Side-chain substitutions in an antibody Fv directed at a DUF1858 protein

The starting design was an antibody Fv modelled against a bacterial DUF1858 domain-containing protein, with loops from both chains gathered around the end of one target helix. Every structure and effect described here was predicted, and none rests on a binding measurement.

Target sequence: METLEDYLNRGIKEIIDSHPQVMDILNDYGIGCGACDVGTCLLKDIVSLHPISKEQEQALMNRIAAVL

Starting design: VH: QVQLQESGPGLVKPSQTLSLTCTVSAYSITDDDYWNWIRQHPGKGLEWIGYIFLADLTIYNPSLKSRVTISRDTSKNQFSLKLSSVTAADTAVYYCARREAGSGALSWGQGTTLTVSS VL: DIQMTQSPSSLSASVGDRVTITCRASQNKIFSFAWYQQKPGKVPKPLIYSTSTLQSGVPSRFSGSGSGTDFTLTISSLQPEDVATYFCHQRYGDQNTFGAGTKLELK

In silico complex, binder last:
Amino acid sequence: METLEDYLNRGIKEIIDSHPQVMDILNDYGIGCGACDVGTCLLKDIVSLHPISKEQEQALMNRIAAVL
Amino acid sequence: QVQLQESGPGLVKPSQTLSLTCTVSAYSITDDDYWNWIRQHPGKGLEWIGYIFLADLTIYNPSLKSRVTISRDTSKNQFSLKLSSVTAADTAVYYCARREAGSGALSWGQGTTLTVSS
Amino acid sequence: DIQMTQSPSSLSASVGDRVTITCRASQNKIFSFAWYQQKPGKVPKPLIYSTSTLQSGVPSRFSGSGSGTDFTLTISSLQPEDVATYFCHQRYGDQNTFGAGTKLELK
């Protein structure tokens, strides 16, 4: 069984291919992955590079973890 | 079961700021849900304006972002829309709507007509 | 700016027909994609979210599919109560766009 930590270093396209709800969650936070649409961005990089508070980031990551 | 009701002035003059309030009942707006404003222009389709959710994070339609503020008052269980510098193009039926966390689906209010006219 | 082209704008079909409505995005993105039904005089009602997930309480004759730029709503066997206008809806980052709608009528 894989955990969120196992996914943080994976490309976003790979994650969405097996867990499509992750893209829904990212879109809720206004996080679009234009340059990362081809799957080269890591999950940790997409989230950390967007200007949200640490409280909002934790809530986002909790939602992602719940669907992995 | 959640109930949403829009209220506002009905008529606003060009260049003014429109202000609409959505009163939510049977449910609390402090949850992790998404509290939206959407409008429907006469004879046209739907246009999403924006939403507010957890920790007052707001996401706005980029075409409206410079003129839009969405806020909430959890003590009154209300959220509101302010749209500045209105023109006739802003005449529409305005809906508030809840999108439930974990779902893509909206629960719509009744809608309120807002007319921009001199 | 991402635009949604919904087709057809209107159609007539008989009870029992298979109905297909399409939306095409102006850009190839990984969208959160949904479908709504609006009956005359009513507010829009959700049918499908996440491209193919049926909203609770929606009849199984409704289905959704698609990826990239092309998305489809299908009604496998049209019923009289399906007379409505149907809207597609996409989300990508802060982009949030409805299609112009498809008016579905009997016969």
């Amino acid at each position: 069984m894989e955990t969120l930590e196992d996914y943080l270093n994976r490309g976003i396209k790979e994650i969405i291919d097996s867990h499509p709800q992750v893209m829904d969650i990212l879109n809720d936070y206004g996080i679009g992955c234009g340059a990362c649409d081809v799957g080269t961005c890591l999950l940790k990089d997409i989230v950390s590079l967007h200007p949200i508070s640490k409280e909002q980031e934790q809530a986002l990551m909790n939602r992602i973890a719940a669907v992995l | 079961q959640v109930q949403l009701q829009e209220s506002g002035p009905g008529l606003v003059k060009p260049s003014q700021t429109l202000s609409l309030t959505c009163t939510v009942s049977a449910y609390s707006i402090t949850d992790d849900d998404y509290w939206n404003w959407i409008r429907q222009h006469p004879g046209k389709g739907l246009e999403w304006i924006g939403y507010i959710f957890l920790a007052d994070l707001t996401i706005y339609n980029p075409s409206l972002k410079s003129r839009v503020t969405i806020s909430r008052d959890t003590s009154k269980n209300q959220f509101s829309l302010k749209l500045s510098s209105v023109t006739a193009a802003d005449t529409a039926v305005y809906y508030c709507a809840r999108r439930e966390a974990g779902s893509g689906a909206l629960s719509w209010g009744q809608g309120t007509t807002l007319t921009v006219s001199s | 700016d991402i635009q949604m082209t919904q087709s057809p704008s209107s159609l007539s079909a008989s009870v029992g027909d298979r109905v297909t409505i399409t939306c095409r995005a102006s850009q190839n993105k990984i969208f959160s994609f949904a479908w709504y039904q609006q009956k005359p005089g009513k507010v829009p009602k959700p049918l499908i979210y996440s491209t193919s997930t049926l909203q609770s309480g929606v009849p199984s004759r409704f289905s959704g599919s698609g990826s990239g730029t092309d998305f489809t709503l299908t009604i496998s066997s049209l019923q009289p109560e399906d007379v409505a206008t149907y809207f597609c809806h996409q989300r990508y980052g802060d982009q949030n766009t409805f299609g112009a709608g498809t008016k579905l009528e009997l016969k």

Residues are numbered sequentially along each chain, without an antibody numbering scheme. Target N27 and D28 lay at the centre of the site. N27 formed hydrogen bonds with light-chain S32 and the backbones of light-chain R91 and G93, while D28 formed salt bridges with heavy-chain R99 and light-chain R91. On one side, heavy-chain CDR-H2 covered target Y29. On the other, light-chain I30 and Y92 rested against target M23, and light-chain K29 paired with target D37. Each round was compared with the parent sequence, the best design up to that point.

Round 1. Substituting Y to E at heavy-chain position 34, R to N at light-chain position 91 and Y to K at light-chain position 92 made the modelled interface deteriorate sharply. No reliable pose emerged. In the parent, heavy-chain Y34 had hydrogen-bonded to target D28 and R63, and light-chain Y92 had lain against target M23, G32 and C33. Placing a carboxylate near D28 while removing its partner, light-chain R91, probably created repulsion, and the lost ring may have added to the cost.

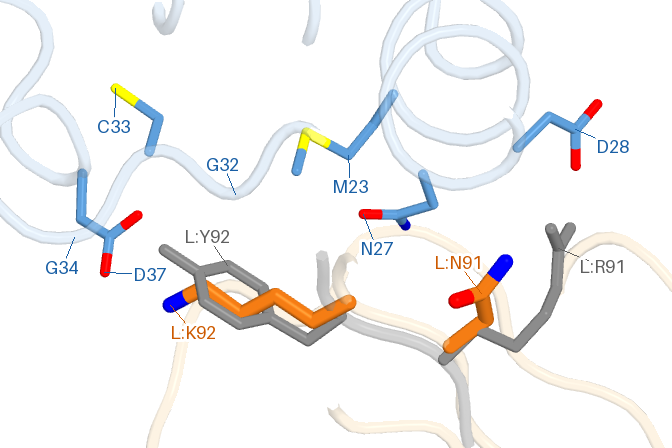
Light-chain Y92K and R91N laid onto the parent pose near target M23, N27, D28 and C33, with old side chains gray, new ones orange and target residues blue. Here and below, any dashes link polar atoms that lie close in one sampled model; the text goes by what most predictions agree on, which may be fewer bonds.

Round 2. A variant with L to V at heavy-chain position 57, S to N at light-chain position 50 and Y to F at light-chain position 92 scored below the parent. Its placement was uncertain. Valine shortened a side chain that had touched target Y29 and Q56, and asparagine replaced a serine bonded to target D24. Phenylalanine lacked the hydroxyl through which light-chain Y92 had bonded to the backbone of target C33 and G34, a plausible source of the decline.

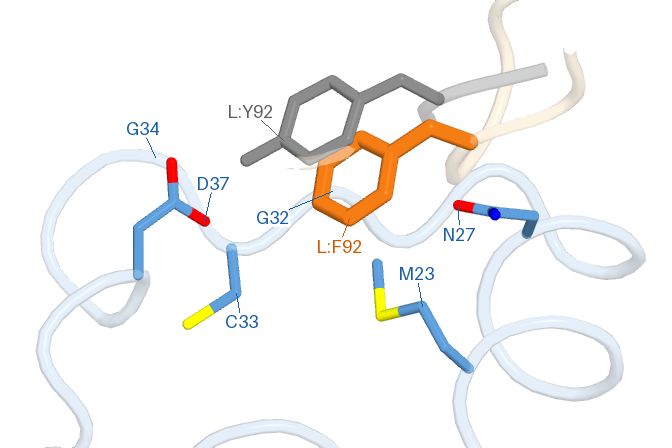
Light-chain Y92F laid onto the parent pose beside target M23, C33 and G34.

Round 3. Two light-chain substitutions, I to V at position 30 and G to W at position 93, were together predicted to be harmful. The complex could not be modelled with confidence. Valine offered less surface to target I16 and M23. Light-chain G93 had bonded to target N27 through its backbone, and a large indole may have obstructed that close approach.

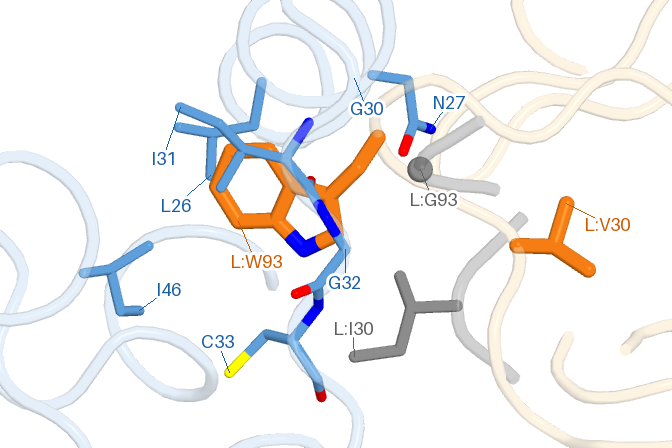
Light-chain G93W and I30V laid onto the parent pose near target N27, G30 and G32.

Round 4. Predicted affinity decreased with three heavy-chain substitutions: Y to F at position 34, Y to R at position 51 and I to F at position 59. No dependable pose was found. The variant lacked two hydroxyls, one that had bonded to target D28 and R63 and another that had reached the backbone of target N27 and D28. It also put a ring where isoleucine had fitted against target Y29 and G30. Either lost bonds or crowding could have been responsible.

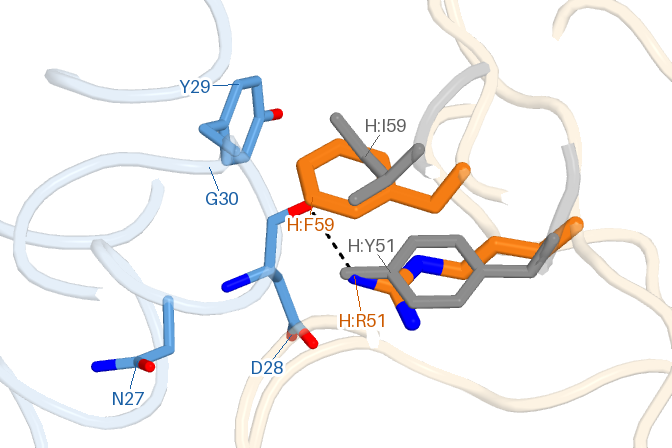
Heavy-chain I59F and Y51R near target N27, D28, Y29 and G30.

Round 5. Combining Y to H at heavy-chain position 51 with S to G at light-chain position 32 scored far below the parent. The binding geometry was left unresolved. Histidine, being shorter than tyrosine, may have failed to reach the backbone of target N27 and D28, and glycine had no hydroxyl to offer target D24 and N27. The pair probably weakened the central hydrogen-bond network from both sides.

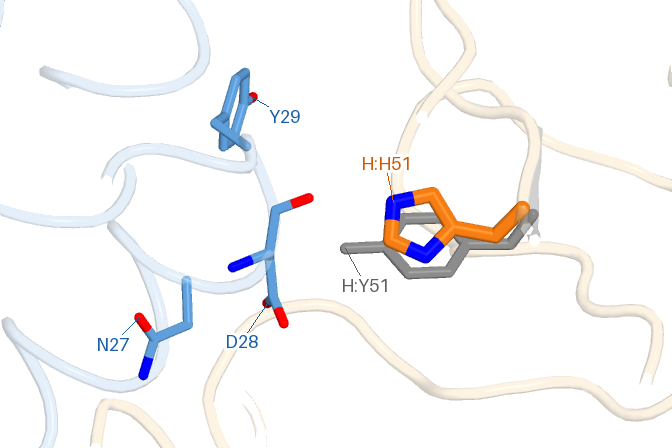
Heavy-chain Y51H laid onto the parent pose beside target N27, D28 and Y29.

Round 6. With F to L at heavy-chain position 53, L to I at heavy-chain position 57 and S to G at light-chain position 32, the modelled interface deteriorated. The variant settled into no trustworthy pose. Both heavy-chain substitutions preserved hydrophobicity but reshaped the surface that had covered target Y29. The serine's bonds to target D24 and N27 were again unavailable, although its share of the loss could not be separated.

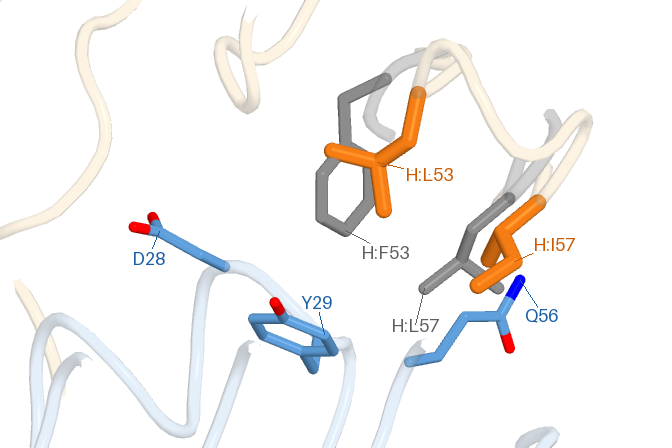
Heavy-chain L57I and F53L laid onto the parent pose near target D28, Y29 and Q56.

Round 7. The heavy-chain substitutions I to R at position 59 and R to Y at position 99 were predicted to be very harmful. No convincing complex resulted. Tyrosine could not reproduce the salt bridge from heavy-chain R99 to target D28, and the new arginine brought charge to a nonpolar contact with target Y29 and G30. Positive charge had apparently been moved to a less useful place.

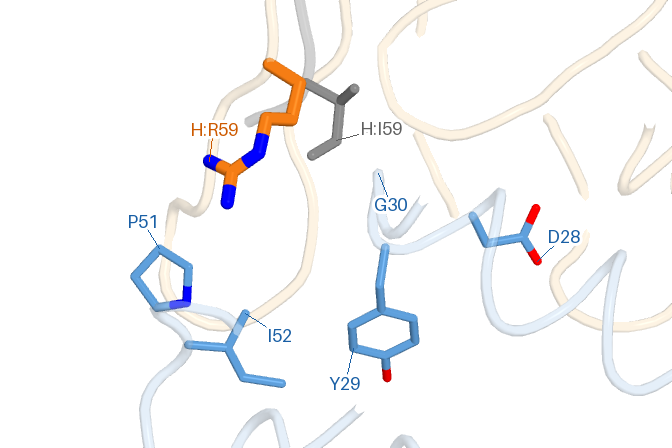
Heavy-chain I59R laid onto the parent pose near target Y29, G30 and P51.

Round 8. Substituting L to K at heavy-chain position 57, I to V at heavy-chain position 59 and I to F at light-chain position 30 was predicted to be harmless but brought no clear gain. Lysine still lay against target Y29 and Q56, presumably through its aliphatic stem, and valine still met target Y29 and G30. Phenylalanine kept the contacts with target I16 and M23, reached target K13 and added a backbone hydrogen bond to target N27. This suggested room for a ring, but the parent sequence was retained.

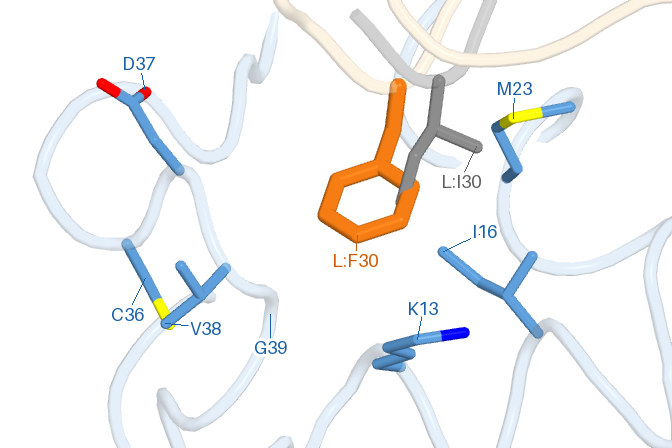
Light-chain I30F beside target K13, I16 and M23.

Round 9. A variant carrying F to Y at heavy-chain position 53, L to A at heavy-chain position 57 and I to L at light-chain position 30 scored below the parent. Its orientation remained doubtful. Alanine removed most of a side chain that had touched target Y29 and Q56, tyrosine added a hydroxyl near Y29, and leucine altered the branching against target I16 and M23. With no new contacts to inspect, the cause was unclear.

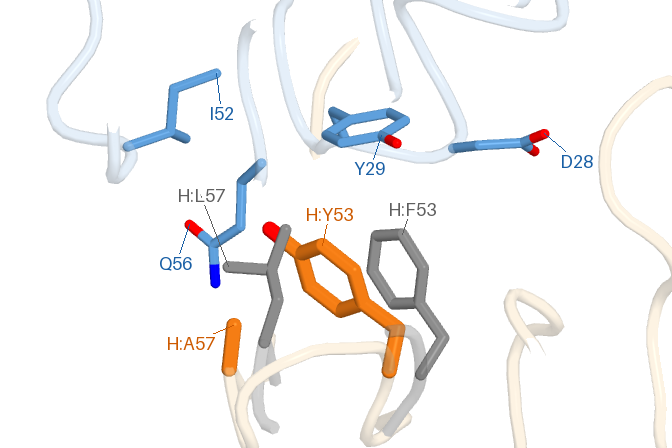
Heavy-chain F53Y and L57A laid onto the parent pose near target Y29 and Q56.

Round 10. Predicted affinity decreased steeply after S to L at light-chain position 32 and G to L at light-chain position 93. The modelling gave no secure pose. Both small residues had hydrogen-bonded to target N27, and the serine also to target D24. Two bulky nonpolar groups probably crowded this polar site, and neither could replace the serine hydroxyl.

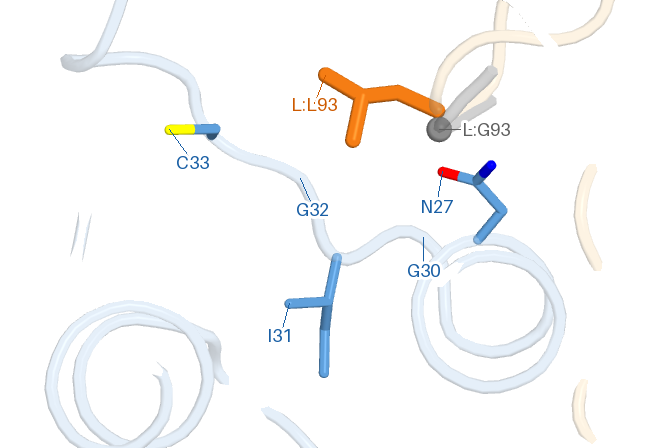
Light-chain G93L near target N27, G30 and G32.

Round 11. The light-chain pair Y to F at position 92 and G to K at position 93 was predicted to be harmful. The Fv could not be placed reliably. One substitution removed the hydroxyl bonded to the backbone of target C33 and G34, and the other added a long side chain near target N27. The result echoed rounds 2 and 3, suggesting that this part of CDR-L3 fitted the target closely.

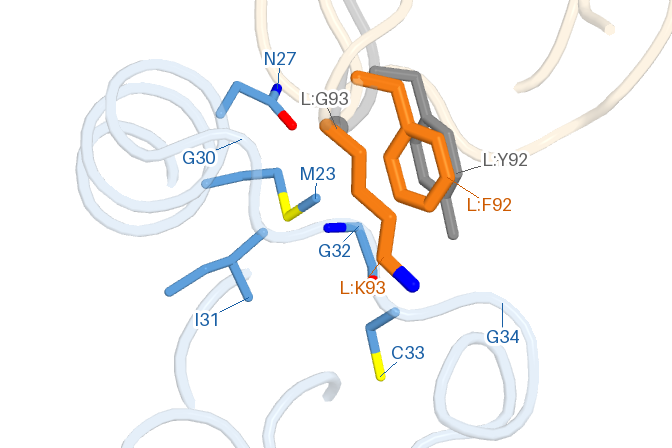
Light-chain Y92F and G93K laid onto the parent pose near target N27, C33 and G34.

Round 12. The modelled interface improved with L to Y at heavy-chain position 54 and I to Y at light-chain position 30. The leucine had only grazed the target, whereas its replacement rested against target Q56 and A59. Light-chain Y30 kept target I16 and M23 covered and gained a backbone hydrogen bond to target N27, as phenylalanine had in round 8. Light-chain R91 and Y92 lost packing against target N27 and M23, respectively, but the added aromatic surface apparently outweighed this. Both tyrosines entered the parent sequence.

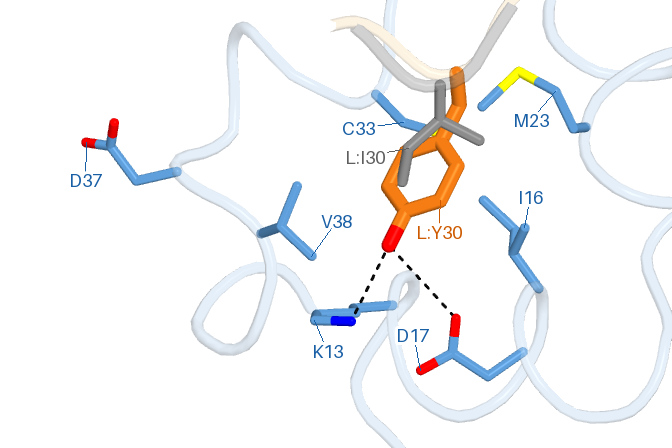
Light-chain I30Y beside target I16, D17 and M23.

Round 13. Substituting L to N at heavy-chain position 57, A to V at heavy-chain position 101 and R to Y at light-chain position 91 greatly increased predicted affinity. The pose shifted. Heavy-chain N57 met target P51, while heavy-chain V101, whose predecessor had merely brushed target R63, took over the contacts with target Y29 and Q56. Light-chain Y91 exchanged the salt bridge to target D28 for a hydrogen bond, kept the backbone bond to target N27 and laid its ring against both residues.

Elsewhere, heavy-chain D32 gained a bond to target S53, and heavy-chain Y34 left target D28 and R63 for the backbone of target Y29. Closer packing at the centre may have repaid the lost charge pair, but no substitution was tested alone. All three were carried forward in the new parent sequence.

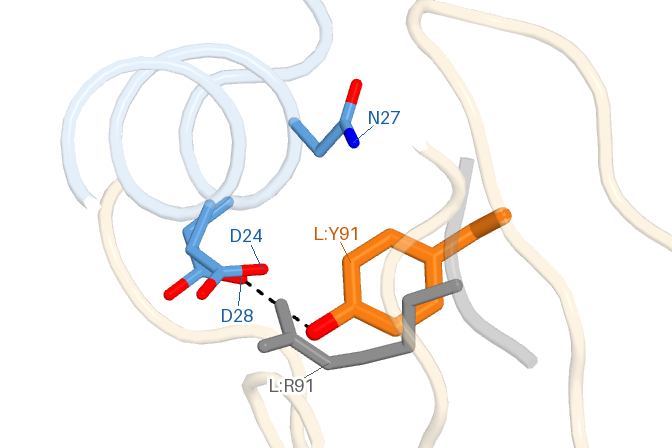
Light-chain R91Y beside target D24, N27 and D28.

Round 14. With Y to I at heavy-chain position 34 and F to Q at light-chain position 31, the variant scored about level with the new parent. Isoleucine gave up hydrogen bonds to target H50 and the backbone of target Y29, keeping only a faint contact with Y29. Glutamine, like the phenylalanine before it, hardly engaged the target. Heavy-chain R99 gained a bond to the backbone of target N27, perhaps in compensation. The tyrosine's bonds thus seemed dispensable in this combination, and neither substitution was kept.

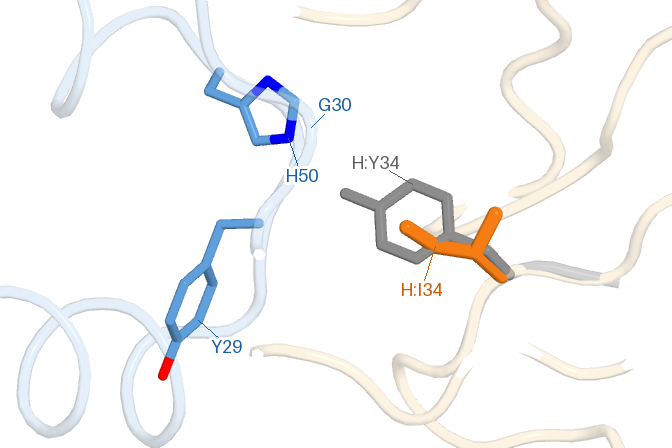
Heavy-chain Y34I near target Y29, G30 and H50.

Round 15. The modelled interface deteriorated markedly with D to T at heavy-chain position 32 and D to T at light-chain position 94. Neither threonine made a consistent contact. Heavy-chain D32 had bonded to target S53 and touched target Q56, whereas light-chain D94 had only skimmed target G30, making the heavy-chain substitution the likelier cause. The pose also moved, breaking the bonds from heavy-chain Y34 to target H50 and from light-chain Y30 to target D17.

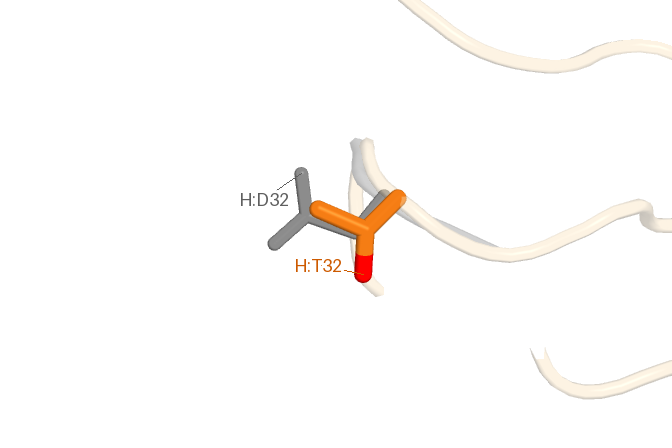
Heavy-chain D32T, with the parent laid onto the new pose and no target residue close enough to be drawn.

Round 16. A variant with Y to S at heavy-chain position 34, S to E at light-chain position 50 and G to S at light-chain position 93 scored far below the parent. No credible pose was obtained. Light-chain S50 had touched target D24 and bonded to target D28, so glutamate there probably met repulsion from both. The variant also lost a ring beside target Y29 and enlarged the glycine bonded to target N27.

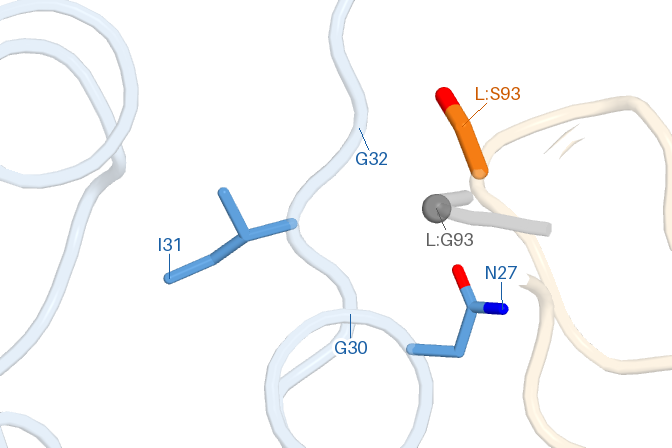
Light-chain G93S laid onto the parent pose near target N27, G30 and G32.

Round 17. Predicted affinity fell sharply with Y to F at heavy-chain position 34, G to Q at heavy-chain position 102 and Y to D at light-chain position 30. The pose shifted, and phenylalanine lay against target D28 and Y29 without the tyrosine's hydrogen bonds. Heavy-chain G102 had bonded through its backbone to target D28 and R63, but glutamine only brushed target Q21 and V67, suggesting that a side chain did not fit there. Light-chain D30 gained a salt bridge to target K13 while losing target I16, V38 and D17. The new charge pair did not rescue the combination.

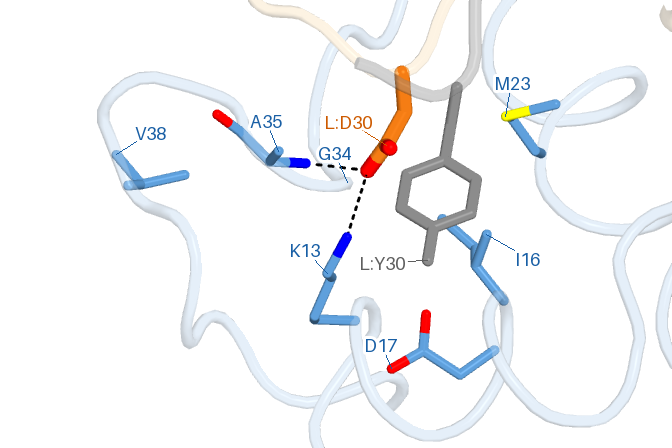
Light-chain Y30D near target K13, I16, D17 and M23.

Round 18. Two heavy-chain substitutions, Y to F at position 34 and S to R at position 103, scored below the parent. Phenylalanine again touched target D28 and Y29 without hydrogen bonding. The serine had lain at the fringe of D28, yet arginine made no lasting contact despite its complementary charge. Bonds from heavy-chain D32 to target S53 and from light-chain S50 to target D28 also disappeared. Since round 14 had tolerated losing the hydroxyl at position 34, these wider losses may have mattered more.

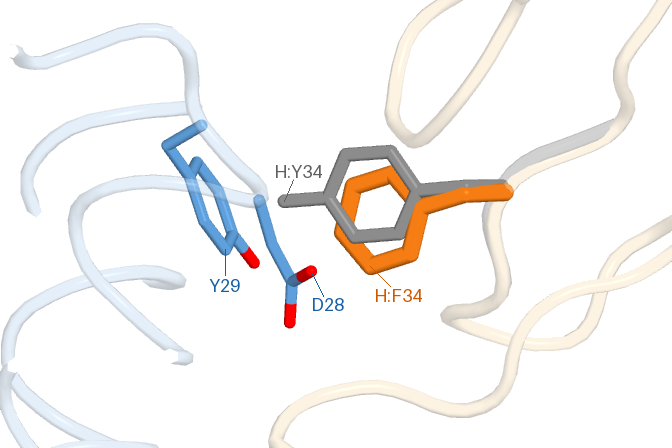
Heavy-chain Y34F beside target D28 and Y29, with the parent laid onto the new pose.

The best design was that of round 13, which scored far above the start, although its interface was predicted with only moderate confidence. It carried heavy-chain Y54, N57 and V101 and light-chain Y30 and Y91.

Final design: VH: QVQLQESGPGLVKPSQTLSLTCTVSAYSITDDDYWNWIRQHPGKGLEWIGYIFYADNTIYNPSLKSRVTISRDTSKNQFSLKLSSVTAADTAVYYCARREVGSGALSWGQGTTLTVSS VL: DIQMTQSPSSLSASVGDRVTITCRASQNKYFSFAWYQQKPGKVPKPLIYSTSTLQSGVPSRFSGSGSGTDFTLTISSLQPEDVATYFCHQYYGDQNTFGAGTKLELK

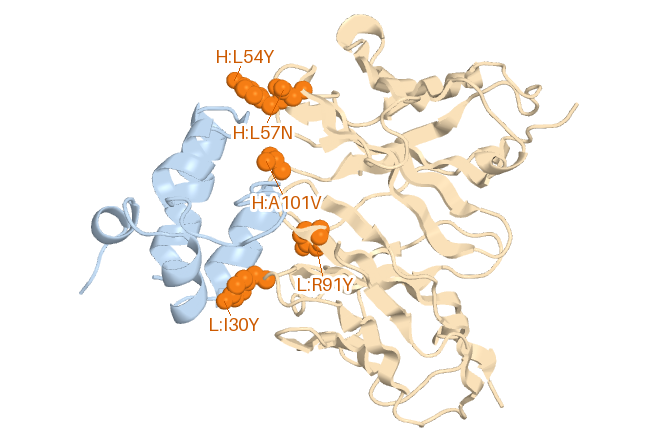
The final complex, with the target pale blue, the binder pale orange and side chains that differ from the start as orange spheres.

Because substitutions always came in groups, the preferences at individual positions remained inferences. The predictions favored surrounding target D24, N27 and D28 with hydrogen bonds and close packing. This meant serines at light-chain positions 32 and 50, tyrosine at light-chain 91, arginine at heavy-chain 99, and glycines at light-chain 93 and heavy-chain 102 that let the backbone approach.

Around that centre, the predictions favored tyrosine at light-chain 30 over target I16, M23 and V38, and tyrosine at light-chain 92 reaching the backbone of target C33. On the other flank they favored a compact hydrophobic residue at heavy-chain 101 against target Y29 and Q56. Heavy-chain F53, Y54 and N57 covered the target loop around P51, and aspartate at heavy-chain 32 bonded to target S53. The models argued against acidic groups near target D24 and D28, side chains in place of the contacting glycines, and trading a well-packed ring for a peripheral salt bridge.